Student: One loop proline on the target is met by side chains from all three CDRs of this nanobody. The target is a Pseudoalteromonas protein with a solute-binding protein family 3/N-terminal domain.

Target sequence: MHTLYAVSAIVLLMMQLWSSSSWGTPAPLRICFERWWPYSYVDESMQAKGIEVDLIRYALSHSGTDVIFTELPYKRCVEAVNQGKLDFTLHVDETDGLAMLDQSFVNWELTLAVAIKRQESFYEQAVQRSPIILIAEEYPYPDEVYSALKALNADIVTRSYYESTDAQAKSFFATLSDSRVDAIVVDRTWAAKIIHDFDLPVALLHNLHIEPQYIGYHPNNEKKALRLQHLLSSIPESVKKEIERRYQQP

Starting nanobody: QLQLVESGGGLVQPGGSLRLSCEASGFTGNVGAIAWYRQAPGKQRELVAFITPGGYTNYADSVKGRFTISRDNAKNTVYLQMNSLRPEDTAIYYCAKLRPHSPLAYPAYWGKGTPVTVSS

Modelled complex:
Amino acid sequence: MHTLYAVSAIVLLMMQLWSSSSWGTPAPLRICFERWWPYSYVDESMQAKGIEVDLIRYALSHSGTDVIFTELPYKRCVEAVNQGKLDFTLHVDETDGLAMLDQSFVNWELTLAVAIKRQESFYEQAVQRSPIILIAEEYPYPDEVYSALKALNADIVTRSYYESTDAQAKSFFATLSDSRVDAIVVDRTWAAKIIHDFDLPVALLHNLHIEPQYIGYHPNNEKKALRLQHLLSSIPESVKKEIERRYQQP
Amino acid sequence: QLQLVESGGGLVQPGGSLRLSCEASGFTGNVGAIAWYRQAPGKQRELVAFITPGGYTNYADSVKGRFTISRDNAKNTVYLQMNSLRPEDTAIYYCAKLRPHSPLAYPAYWGKGTPVTVSS
Repeated sequence: MHTLYAVSAIVLLMMQLWSSSSWGTPAPLRICFERWWPYSYVDESMQAKGIEVDLIRYALSHSGTDVIFTELPYKRCVEAVNQGKLDFTLHVDETDGLAMLDQSFVNWELTLAVAIKRQESFYEQAVQRSPIILIAEEYPYPDEVYSALKALNADIVTRSYYESTDAQAKSFFATLSDSRVDAIVVDRTWAAKIIHDFDLPVALLHNLHIEPQYIGYHPNNEKKALRLQHLLSSIPESVKKEIERRYQQP
Repeated sequence: QLQLVESGGGLVQPGGSLRLSCEASGFTGNVGAIAWYRQAPGKQRELVAFITPGGYTNYADSVKGRFTISRDNAKNTVYLQMNSLRPEDTAIYYCAKLRPHSPLAYPAYWGKGTPVTVSS
């Protein structure tokens, strides 16, 4: 009688210890983003993709920690992180009221696109007369970009930014070949892919500005944040370049 | 939480003036770039003006020279001074926080709107 109860109690205790040993498998990180192609987006198969997504997956690949990405409107990402429902959101700055990782792992590079025949002469010609420079009407560039355009004495023209299909992107660059504008302010990574994919006679000049992009978290989540920061900072530079190159060529 | 509250809308005669205010709460110091949009009955919402933290301003062609956007960073408040108002300025006016990091210029946060009616 007592020996059967003792064996059963030991078996039950061993089962409880096995349940406790699952602590070695951490819960997945829950990371939010709003669509920003090619950095973070959800493809037609509902899979998260992009430069930032691939960097995070690489960083976690040897850690035993899974990741779940959620695409939400920016405000909802920030709110979900503030409420502790999600761990991280991409693409924040100091105006969002979140703590941020202390390093940027992705940079937004802003430059001028010009007709390739003007690549070497654009700045010289700009000294002689005000260049006509196209910007997106609804797009609040960093102040450094506006300062650079002012320093060029540019005549700024605007277009409503429209959802870019590949054909609509080609139309955007056609203003250079028609000599309607002398330059366009563009995201270097996006523009480089479009120029390459369609073999456009367009050159990208030196960057006007580089804007670091940060990952945001709630201050109470600092332990997860420091771990993610460490894993991201350990990514070899060759791997970062390979991931970035993946989104420059289809 | 982060909130944008518009005020100063109302009924005004053509040629009159209104000053709209957008107060941001729940932001730490710098609210970033702020815009005014408007939506007239039966039309799509359209950009009116925006202002960056550094004070760069942009205006829709239909309001240039009549409207002035300004900001008071100490109060986290953005203003839209609307002069020489026309009946076609009749709309609900929305304050919005713009995203600085996206090639798609979608506002991240919207206020509830303040109605402006210009009628003779």

Tutor: That is the target's Pro140, contacted by the binder's Ala33, Phe50 and Leu98. Numbering runs sequentially along each chain, not by an antibody scheme. All the structures and binding effects we discuss are computed, not measured.

Student: Would P100L hurt how this binder sticks?

Tutor: No, it is predicted to have no real effect. In CDR3, Pro100 only grazes the target's Trp108, Tyr139 and Pro140. Leucine rests against all three, but the closer fit brings no clear gain, so the start remains the working design.

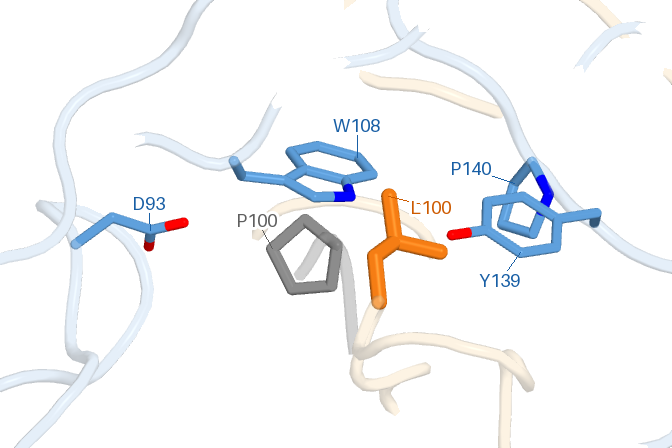
P100L near target Trp108, Tyr139 and Pro140, with the old side chain gray, the new one orange and target residues blue. These views use one predicted model apiece and draw its polar contacts as dashes; some don't hold up in repeat predictions, and the text doesn't count them.

Student: Where does P100R+H101I+P103G land relative to the working design?

Tutor: Far below it, with no reliable binding arrangement predicted. CDR3's His101 and Pro103 originally lie against the target's Trp36. Replacing both and removing two prolines may cost contact and loop rigidity, though no single mutation can be blamed.

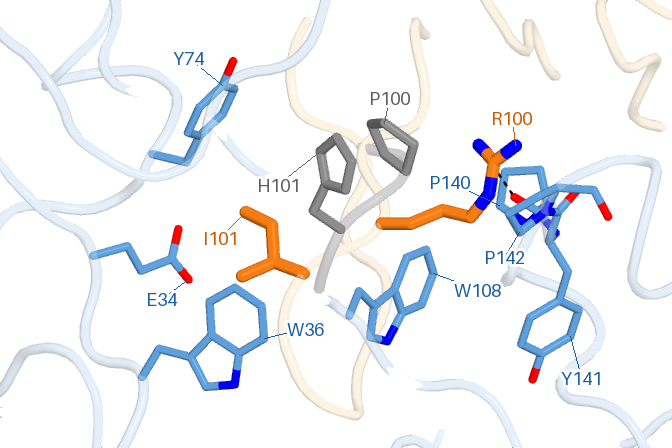
H101I and P100R near target Glu34, Trp36, Trp108 and Pro140.

Student: Is binding worse or better with F50W+Y56E?

Tutor: Far worse, by prediction, and the mutant's placement is uncertain. In CDR2, Phe50 normally covers target Glu138, Tyr139 and Pro140, while Tyr56 meets target Tyr146. Tryptophan might crowd that loop, or glutamate might be repelled by the acidic surface.

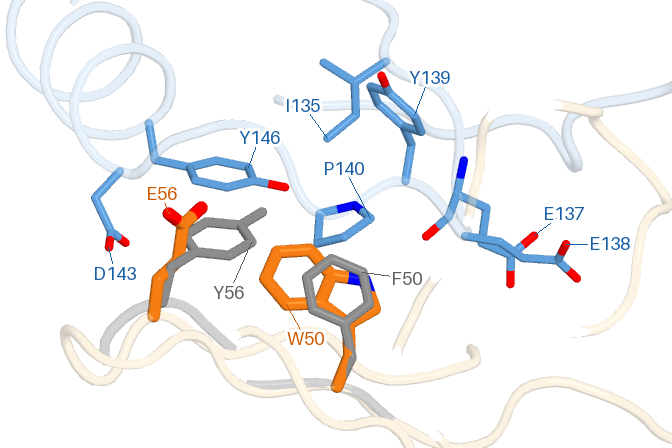
F50W+Y56E laid onto the earlier pose, near target Glu138, Pro140 and Tyr146.

Student: Tell me if P100L+Y106H compromises binding.

Tutor: It doesn't; predicted binding strengthens, and this becomes the working design. Leu100 nestles against target Trp108 and Pro142, and its backbone hydrogen-bonds to target Tyr139. CDR3's Tyr106 only brushes target Glu163, and histidine finds no lasting partner. Since P100L alone is neutral, Y106H seems to make the difference, perhaps through loop shape.

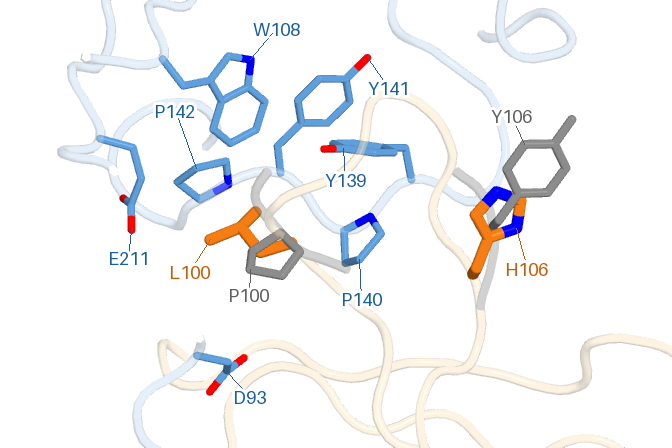
P100L+Y106H with target Trp108, Tyr139 and Pro142.

Student: Would S102G hurt?

Tutor: Yes, it's predicted to hurt, so serine stays. This CDR3 position keeps its backbone hydrogen bond to target Tyr139 and adds one to Asp187. However, the binder's Leu100 leaves target Pro142, and its Pro103 leaves target Trp36, suggesting that glycine lets the loop rearrange.

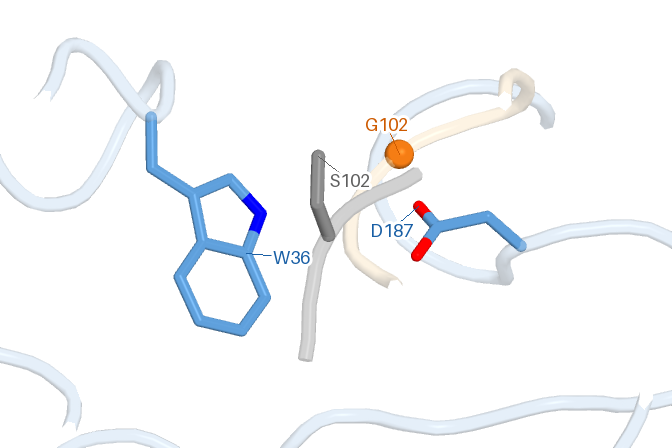
S102G near target Trp36 and Asp187, with the old binder laid onto the new pose.

Student: Where does L98Q land?

Tutor: Above the working design in predicted binding, so it is carried forward. Both side chains sit against target Pro140, and the changes lie further along CDR3. The Leu100 backbone gains a hydrogen bond to target Asp93, and His101 bonds to target Glu211 and Gln213. These may outweigh the nonpolar contacts both residues lose.

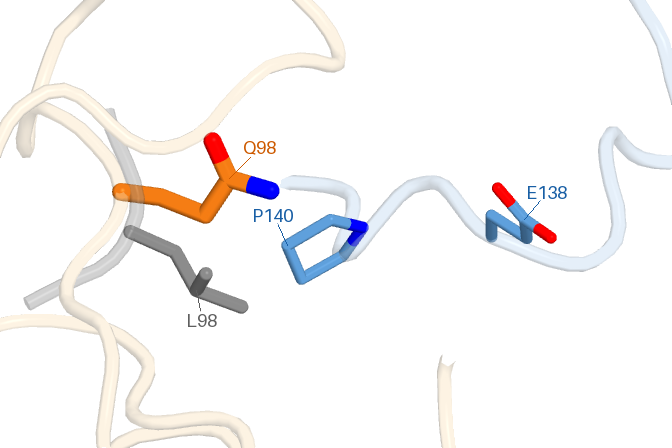
L98Q beside target Glu138 and Pro140.

Student: Is binding worse or better with L104Y+Y109R?

Tutor: Far worse in the prediction, which settles on no trustworthy complex. Before mutation, CDR3's Leu104 touches target Glu34, while Tyr109 leans on target Lys75 and hydrogen-bonds to Asp96. Arginine may be a poor substitute for that ring, but extra bulk at 104 could also matter.

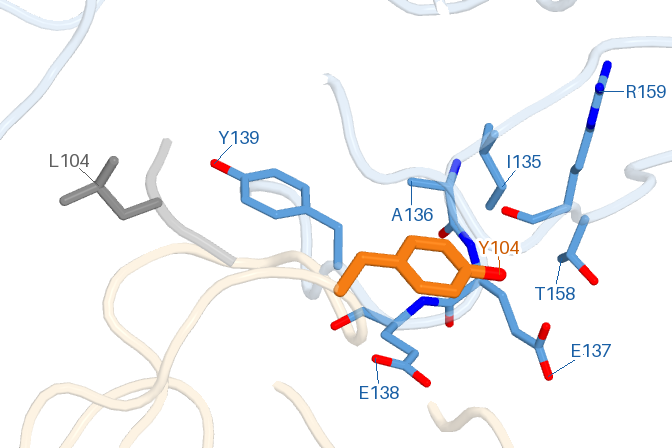
L104Y laid onto the earlier pose, near target Ile135, Glu138 and Tyr139.

Student: Tell me if F27Y+A33L+T52Q compromises binding.

Tutor: Yes, predicted binding is badly compromised, and the binder cannot be placed with confidence. In the working design, CDR1's Phe27 meets target Thr95, Ala33 fits against target Pro140, and CDR2's Thr52 hydrogen-bonds to target Asp143. Every replacement is larger, so crowding is plausible.

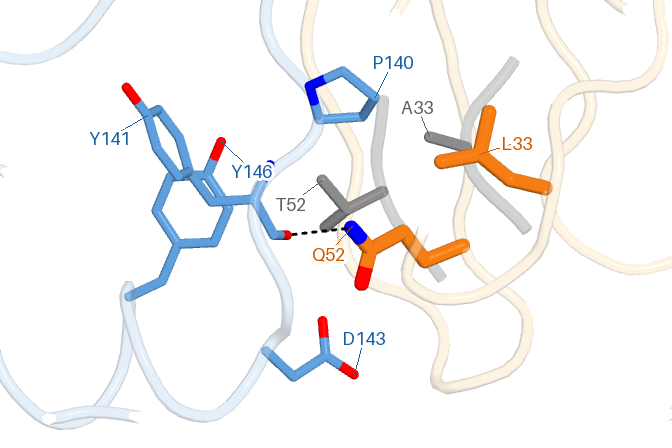
T52Q and A33L near target Pro140, Asp143 and Tyr146.

Student: Would G26R+P53Y+S102G hurt?

Tutor: No, it is expected to help, and all three join the working design. Their own contacts don't explain why. Position 26 in CDR1 has no steady partner either way, position 53 in CDR2 still just skims target Asp143, and Gly102 loses the backbone bond to target Tyr139. The gain may come from the binder's Leu2 pairing backbones with target Thr95, and its Phe27 reaching target Glu94.

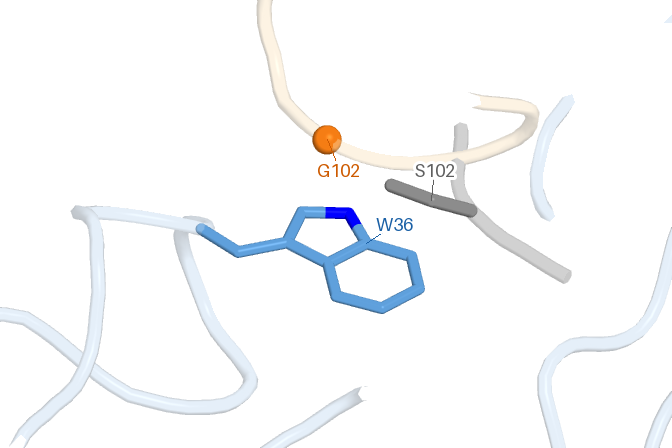
S102G near target Trp36, with the old binder laid onto the new pose.

Student: Where does T52M+K97N+Q98D land?

Tutor: Far below the working design, with no dependable complex predicted. Methionine lacks the hydroxyl Thr52 offers target Asp143. Asparagine cannot reproduce the salt bridge from CDR3's Lys97 to target Asp93. Aspartate at 98 brings negative charge beside target Pro140, in an already acidic area. Any of these could contribute.

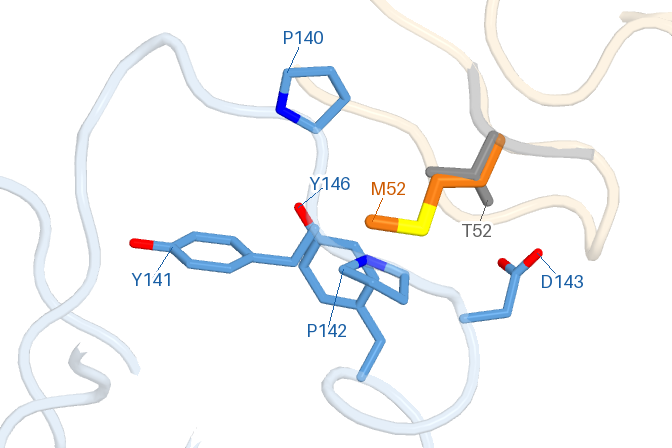
T52M laid onto the earlier pose, near target Pro140, Asp143 and Tyr146.

Student: Is binding worse or better with Y53P+H106Y?

Tutor: Worse, as modelled, so the pair is dropped. Position 53 stays at the fringe of target Asp143, while Tyr106 gains a hydrogen bond to target Glu34. The binder's Pro103 and Ala108 lose target Trp36 and Tyr74, respectively, but the contacts don't reveal which mutation is responsible.

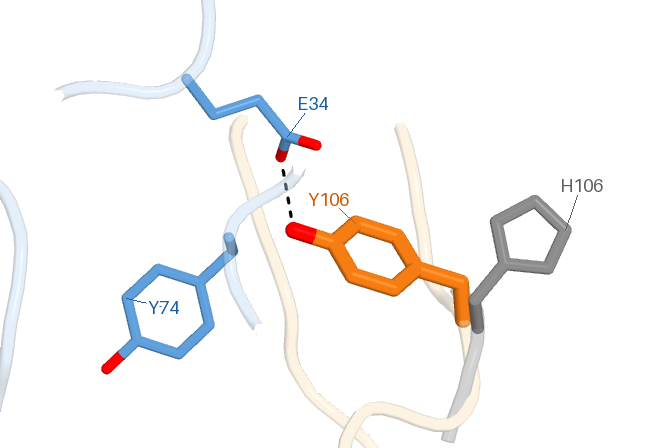
H106Y near target Glu34 and Tyr74.

Student: Tell me if L100R+P103Y compromises binding.

Tutor: No, predicted binding is intact but no better, so the working design stands. Arg100 turns a glancing contact with target Glu211 into a salt bridge, and position 103 trades target Trp36 for Tyr161 and Glu163. The cost of stripping water from the charges may offset their attraction.

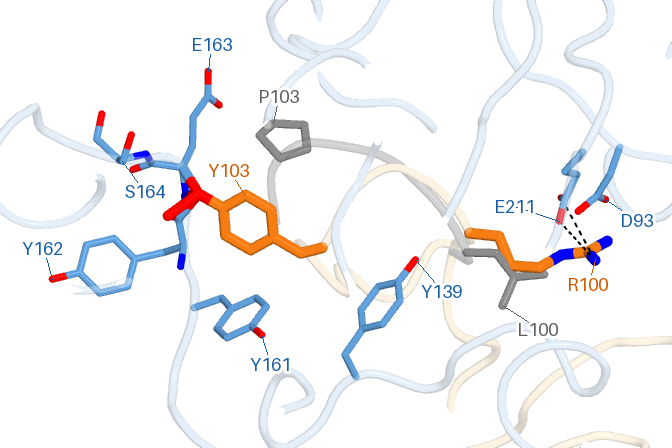
L100R+P103Y near target Tyr161, Glu163 and Glu211, with the old binder laid onto the new pose.

Student: Would V31T+Y109R hurt?

Tutor: Yes, it's predicted to hurt a great deal. Position 31 in CDR1 is marginal either way. Arg109 loses tyrosine's hydrogen bond and close fit with target Asp96, and the binder's Leu2 and Phe27 lose contacts on that same helix. Both mutants containing Y109R fare badly, which casts suspicion on it without isolating it.

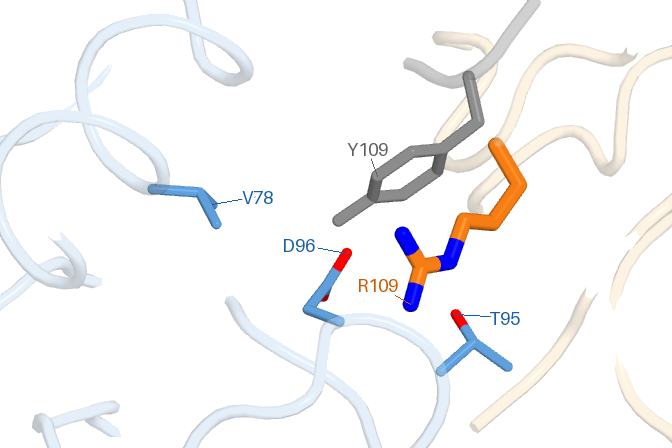
Y109R near target Val78, Thr95 and Asp96.

Student: Where does L100F land?

Tutor: Below the working design, in the prediction. Phenylalanine presses on target Trp108 and Tyr139, which leucine hardly reaches here. Yet the binder's Lys97 loses its hydrogen bond to target Thr95, and its Pro103 leaves target Trp36. Accommodating a rigid ring may displace the rest of CDR3.

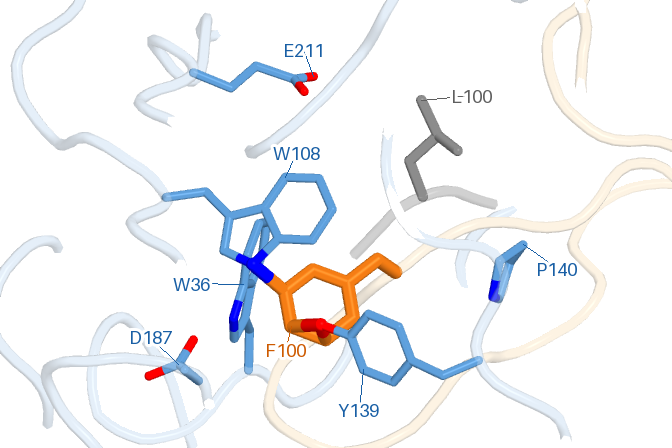
L100F near target Trp36, Trp108, Tyr139 and Pro140.

Student: Is binding worse or better with Y56V?

Tutor: Neither; computed binding is about unchanged, and tyrosine stays. Valine still rests against target Tyr146, suggesting that a smaller nonpolar side chain is enough at this CDR2 position.

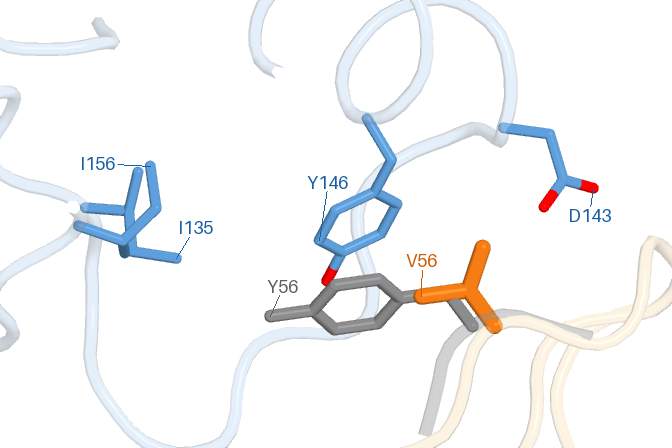
Y56V near target Ile135, Asp143 and Tyr146.

Student: Tell me if Q98L+H106Y compromises binding.

Tutor: It doesn't; it strengthens predicted binding, and both are kept. Leu98 retains the contact with target Pro140, and Tyr106 hydrogen-bonds to target Glu34 where histidine has no steady partner. The binder's Thr52 and Leu100 also settle against target Pro140 and Tyr139, respectively, though its Lys97 releases target Thr95. Both mutations reverse earlier favorable changes, so these positions appear to depend on the surrounding sequence.

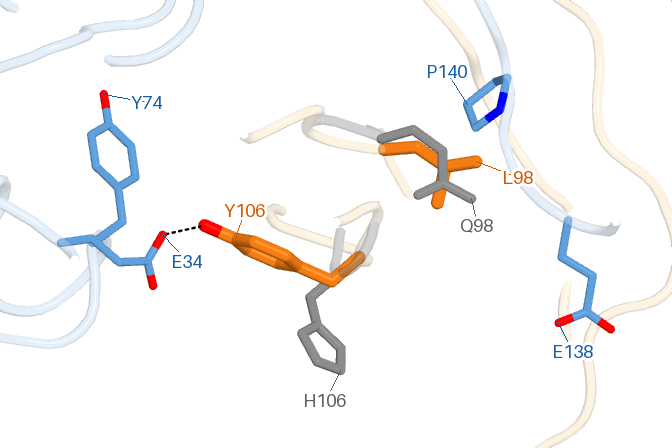
Q98L+H106Y near target Glu34, Tyr74, Glu138 and Pro140.

Student: Which design is best overall?

Tutor: That last mutant, which is predicted to bind far better than the start, with a confidently modelled interface. Its net changes are G26R+P53Y+L100 in place of the original proline, together with Gly102: in full, G26R+P53Y+P100L+S102G.

Final sequence: QLQLVESGGGLVQPGGSLRLSCEASRFTGNVGAIAWYRQAPGKQRELVAFITYGGYTNYADSVKGRFTISRDNAKNTVYLQMNSLRPEDTAIYYCAKLRLHGPLAYPAYWGKGTPVTVSS

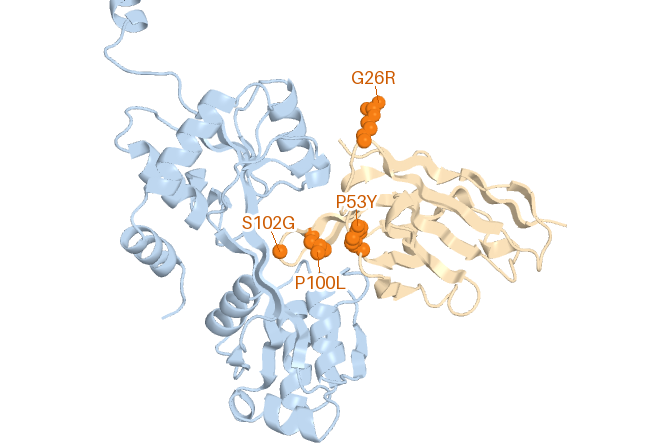
The final complex, with the target pale blue, the binder pale orange and side chains that differ from the start as orange spheres.

Student: So what does this target want from a binder?

Tutor: The predictions favor a snug, largely nonpolar cover for the target loop around Pro140, supplied by the binder's small Ala33, aromatic Phe50, and Leu98 and Leu100. Around it, they favor hydrogen bonds to acidic residues: Thr52 and the Gly54 backbone to target Asp143, Tyr109 to target Asp96 and, in the final setting, Tyr106 to target Glu34. The binder's His101 lies against target Trp36, while its Leu2 and Phe27 hold the target helix at Thr95.

Binder position 56 tolerates valine, and the choices at 98, 102 and 106 depend on context. The predictions disfavor phenylalanine at 100, along with combinations that enlarge 33, 50 or 52, put acids at 56 or 98, replace His101 and Pro103 together, or swap Tyr109 for arginine. Those mutations occur in groups, so the warning applies most firmly to the combinations.